# Fitting a three-helix minibinder to Rpo4

The surface this binder covers is mostly helical, with nonpolar patches set among charged side chains. It belongs to Rpo4, a DNA-directed RNA polymerase subunit from a Micrarchaeota archaeon.

The target sequence: MYMIGKEIIGQKYIPLTEVKKILEKQEKEFGELTYEQKVTLDYAKEFGKSSSKKVKEAINELTAMGIDEKTAVKIVDVKPTNKEQVKLIFEKIRFDLKEPQIKKILEIVQKL

The starting binder, 73 residues long: NELKEALFKFEDDMEELAEEGSQEAVEEGFKLYDKFEKLVDEDDDEDLKAIKDFMKKSAMREASILAALLPNQ

Every structure and binding outcome here is a computational prediction, and none comes from an experiment. Each step makes one or more replacements in the best binder so far, the incumbent.

## The rim of the interface

How would you describe the impact of Glu19Lys on predicted binding? Negligible, most likely. Neither side chain at this position in the binder's first helix keeps a contact with the target, which may be why reversing the charge matters so little.

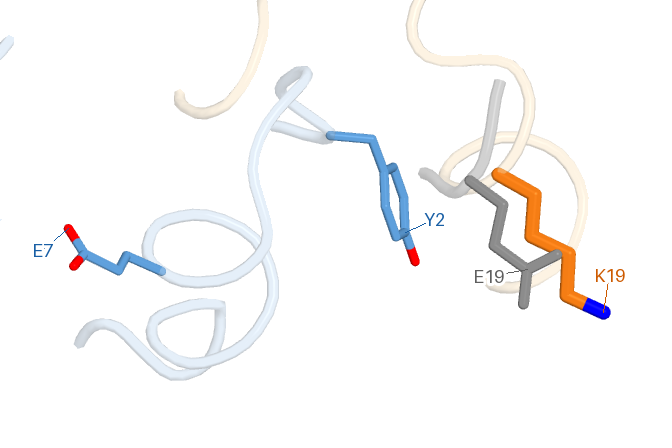
Glu19Lys near target Tyr2 and Glu7, with the old side chain gray, the new one orange and target residues blue. Dashes in these pictures mark polar contacts in a single prediction; the text counts only contacts that most of the models share.

Is predicted binding lower or higher after Leu69Ala? Neither; it is essentially the same. The leucine, in the third helix, only grazes target Ile14, and the alanine only grazes target Tyr2, so there seems to be little packing to lose.

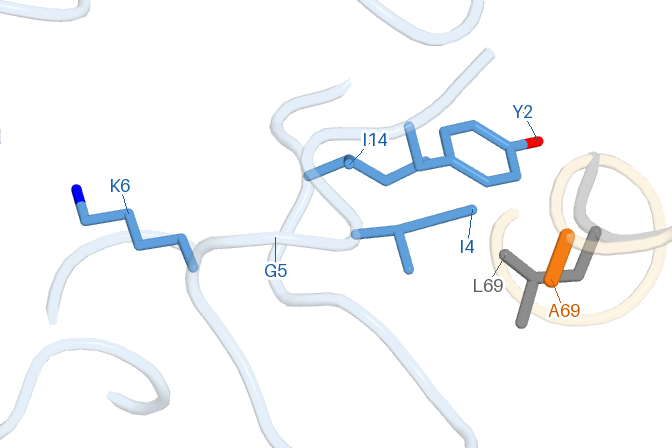
Leu69Ala, with target residues including Tyr2 and Ile14.

## The nonpolar patches and their surroundings

Is the Ala50Pro + Phe54Leu variant expected to outperform the incumbent? No, it is on par. In the third helix, Leu54 covers the same target residues as the phenylalanine: Val78, Pro80, Gln85, Leu88 and Ile89. An aromatic ring appears dispensable here.

Where Ala50 only brushes target Gln85, Pro50 makes backbone hydrogen bonds to target Asn82 and Gln85. Binder Lys57 and Arg61 lose contacts, however, so gains and losses may cancel.

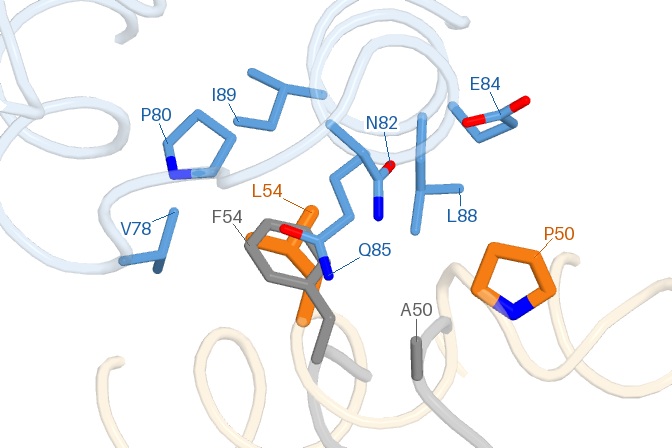
Ala50Pro + Phe54Leu beside target Val78, Pro80, Asn82, Gln85, Leu88 and Ile89.

What impact does Glu20Val + Glu62Leu have on modelled binding? Negative, most likely. Loop position 20 has no lasting target contact either way. In the third helix, leucine gives up Glu62's light touch on target Lys74, and the neighboring binder Arg61 comes off target Leu16 and Val78. Removing an acid near a lysine could contribute, but neither replacement is tested alone.

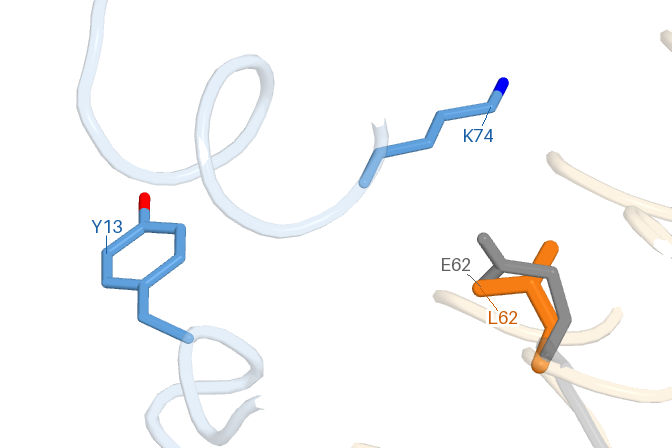
Glu62Leu near target Tyr13 and Lys74.

Does computed binding fall or rise with Phe30Asn + Phe54Thr? It falls a long way. Phe30, in the second helix, rests against target Glu36 and Val39, while asparagine keeps only Glu36. Thr54 gains a hydrogen bond to target Gln85 but no longer reaches Pro80 or Ile89. New hydrogen bonds, here and elsewhere, apparently cannot repay the lost nonpolar packing, though each replacement's share is unknown.

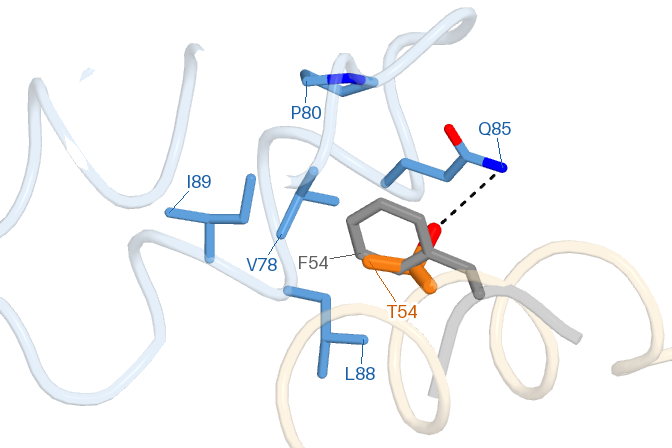
Phe54Thr against target Val78, Pro80, Gln85, Leu88 and Ile89.

Is it correct to say that Phe30His + Gln73Asn beats the incumbent in predicted binding? No, it underperforms. The binder's last residue holds no steady contact in either form. Histidine at 30, like asparagine, keeps target Glu36 and loses Val39, which suggests that this spot prefers a large nonpolar side chain to a polar ring.

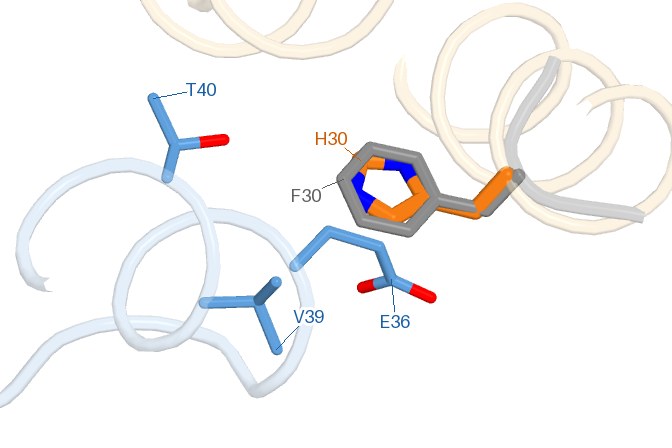
Phe30His beside target Glu36, Val39 and Thr40.

## The binder's acidic flank

How does Glu15Asp affect predicted binding? Negligibly, most likely. Aspartate is one carbon shorter, yet it still forms the salt bridge from the first helix to target Lys70.

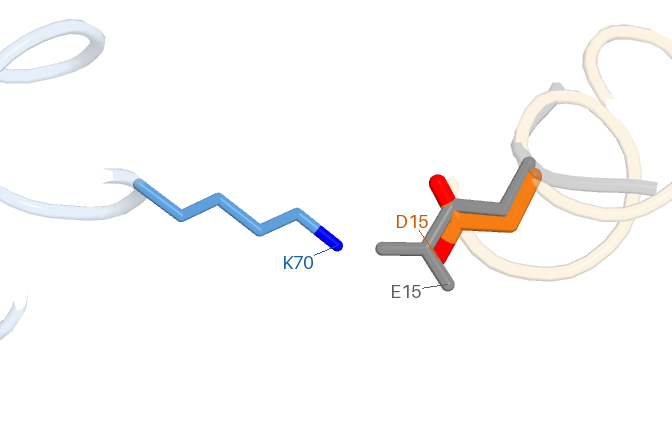
Glu15Asp with target Lys70.

Is modelled binding lower or higher after Glu27Gln? Essentially the same. Glu27, in the second helix, lies close to the like charge of target Glu36, which the neutral glutamine merely brushes. Removing a repulsion might be expected to help, so perhaps this one is weak or screened by water.

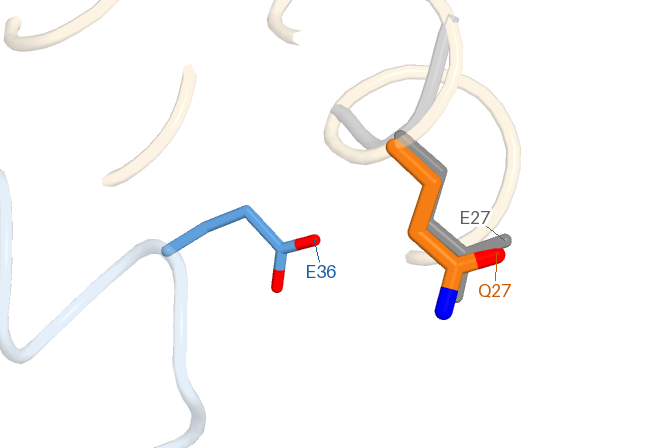
Glu27Gln with target Glu36.

Is Glu20Ile predicted to outperform the incumbent? No, the two are level. This loop position again makes no sustained contact. Its tolerance of isoleucine hints that Glu62Leu, more than the similar Glu20Val, lies behind that pair's setback.

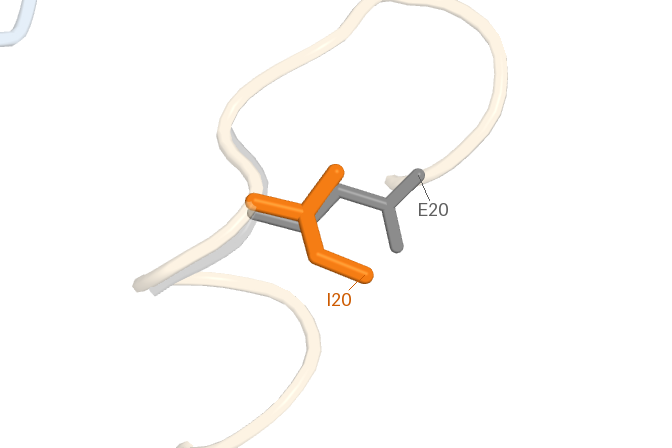
Glu20Ile, with no target residue near enough to draw.

## Along the first and third helices

How would you describe the effect of Lys57Gly + Pro71Lys on computed binding? Probably negligible. Both sit in the third helix. Glycine keeps the backbone hydrogen bond to target Tyr43 but loses the lysine's packing against target Phe47 and Val78 and its hydrogen bond to the Val78 backbone. Lys71 just reaches target Gln26, where proline has no stable partner. The contacts do not explain why so much loss costs so little.

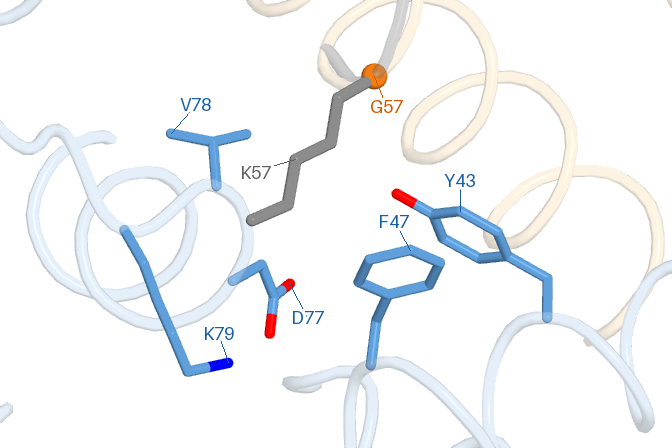
Lys57Gly near target Tyr43, Phe47 and Val78.

Is predicted binding weaker or stronger with Phe8Met? Neither, really. In the first helix, methionine still lies against target Glu91 and Lys92, although it lets go of Leu88. Other binder side chains also cover that leucine, which may soften the loss.

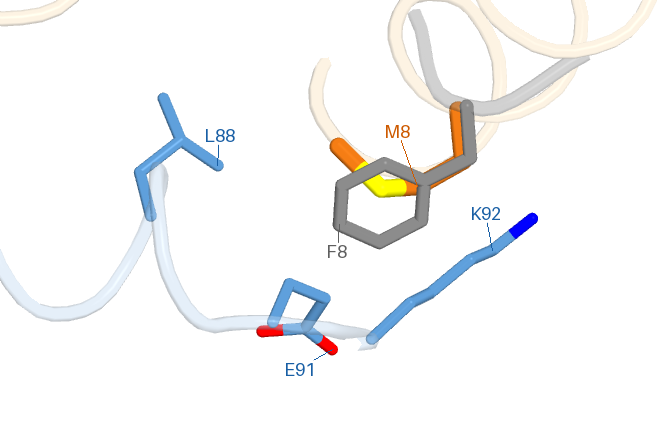
Phe8Met beside target Leu88, Glu91 and Lys92.

Does Glu15Ile + Ala68Glu outdo the incumbent in modelled binding? No, it does worse. Isoleucine removes the salt bridge to target Lys70 that aspartate preserves. In the third helix, Glu68 still meets target Val19, but sets a charge against a nonpolar side chain, and binder Arg61 loses target Leu16. Either replacement could be responsible, and the starting design remains the incumbent.

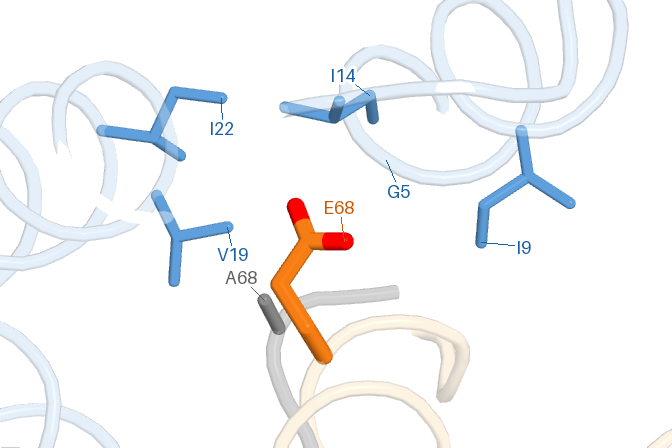
Ala68Glu near target Ile14, Val19 and Ile22.

## The tip of the third helix and the face of the first

What is the impact of Pro71Ala on predicted binding? Positive, most likely, and this variant becomes the incumbent. Where proline has no lasting contact, alanine lightly touches target Ile22, Leu23, Gln26 and Gln37, and binder Asn72 now settles against Ile22. Proline lacks the backbone NH that a helix uses for hydrogen bonding, so alanine may let the tip sit better. Lysine here brings no gain, though it comes paired with Lys57Gly, so small size may also matter.

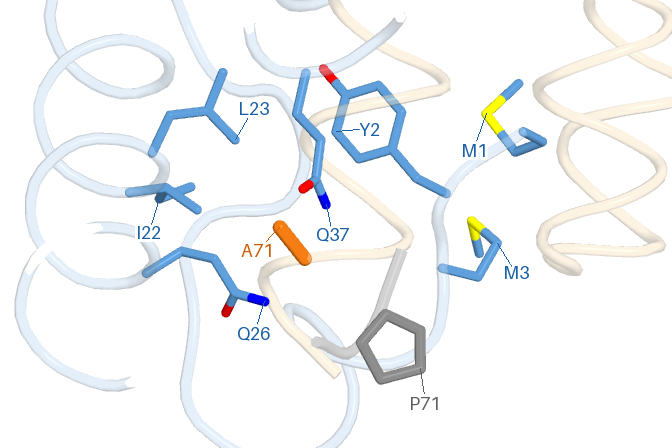
Pro71Ala near target Ile22, Leu23, Gln26 and Gln37.

With Ala71 carried forward, is computed binding lower or higher after Ala18Ile? Much the same. The alanine, in the first helix, grazes target Met1, whereas isoleucine packs against target Lys12 and Tyr13. Binder Ile65 also gains Tyr13, but binder Gln23 loses its hydrogen bond to target Glu36. These changes may offset one another, and the replacement is not kept.

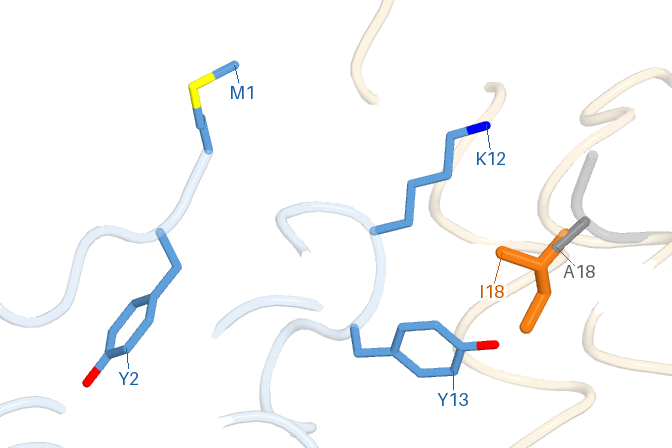
Ala18Ile with target Met1, Tyr2, Lys12 and Tyr13.

Is Glu11Lys + Ala67Arg expected to bind better than the incumbent? No, far worse. The variant cannot be placed reliably on the target, so only the old contacts offer clues. Glu11, in the first helix, forms a salt bridge with target Lys74, which a lysine would tend to repel. Ala67, in the third, sits against target Thr40, where arginine may not fit.

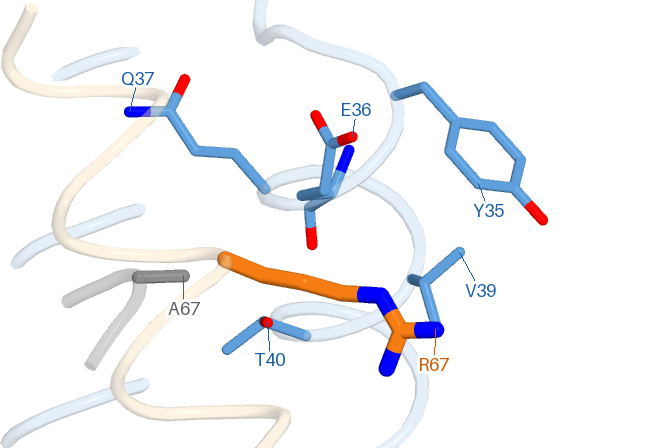
Ala67Arg laid onto the incumbent's pose, near target Glu36, Gln37, Val39 and Thr40.

How would you describe the impact of Leu7Phe + Gly21Pro on predicted binding? Most likely positive, and both replacements are kept. Phe7, in the first helix, leans on target Leu88 just as leucine does, while loop position 21 has no steady target contact before or after. Binder Lys57 loses its packing against target Tyr43, so the contacts do not explain the gain. The larger ring might cover Leu88 better, or proline might stiffen the loop.

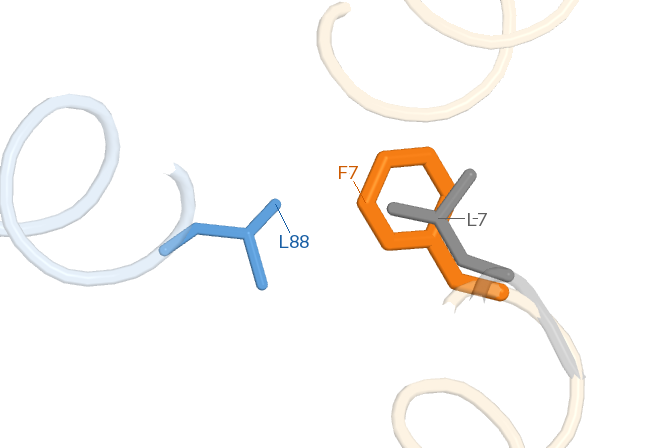
Leu7Phe against target Leu88.

## The whole interface

The best design overall carries Leu7Phe + Gly21Pro + Pro71Ala. It is predicted to bind better than the start, and its interface is modelled with confidence.

Its sequence: NELKEAFFKFEDDMEELAEEPSQEAVEEGFKLYDKFEKLVDEDDDEDLKAIKDFMKKSAMREASILAALLANQ

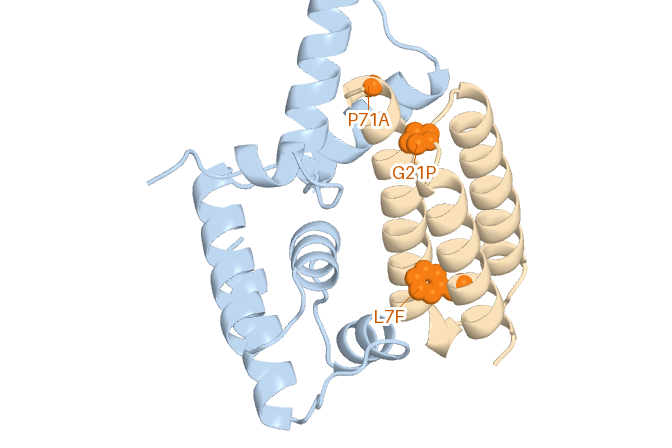
The final complex, with the target pale blue, the binder pale orange and the side chains that differ from the start as orange spheres.

So what does Rpo4 want from a binder? The predictions favor large nonpolar side chains over the patch around target Leu88, with phenylalanine or leucine at binder position 54 and phenylalanine or methionine at 8. They also favor binder Phe30 against target Val39, alanine over proline at 71, and Phe7 together with Pro21.

Around this packing, the favored designs keep acids at binder positions 11 and 15, facing target Lys74 and Lys70, and small alanines at 67 and 68. Binder Arg61 forms a salt bridge with target Asp77, though no step tests a substitute.

The changes to avoid are all inferred from paired replacements: polar side chains at binder positions 30 and 54, bulky charged ones at 67 and 68, and loss of the acids at 11, 15 and 62.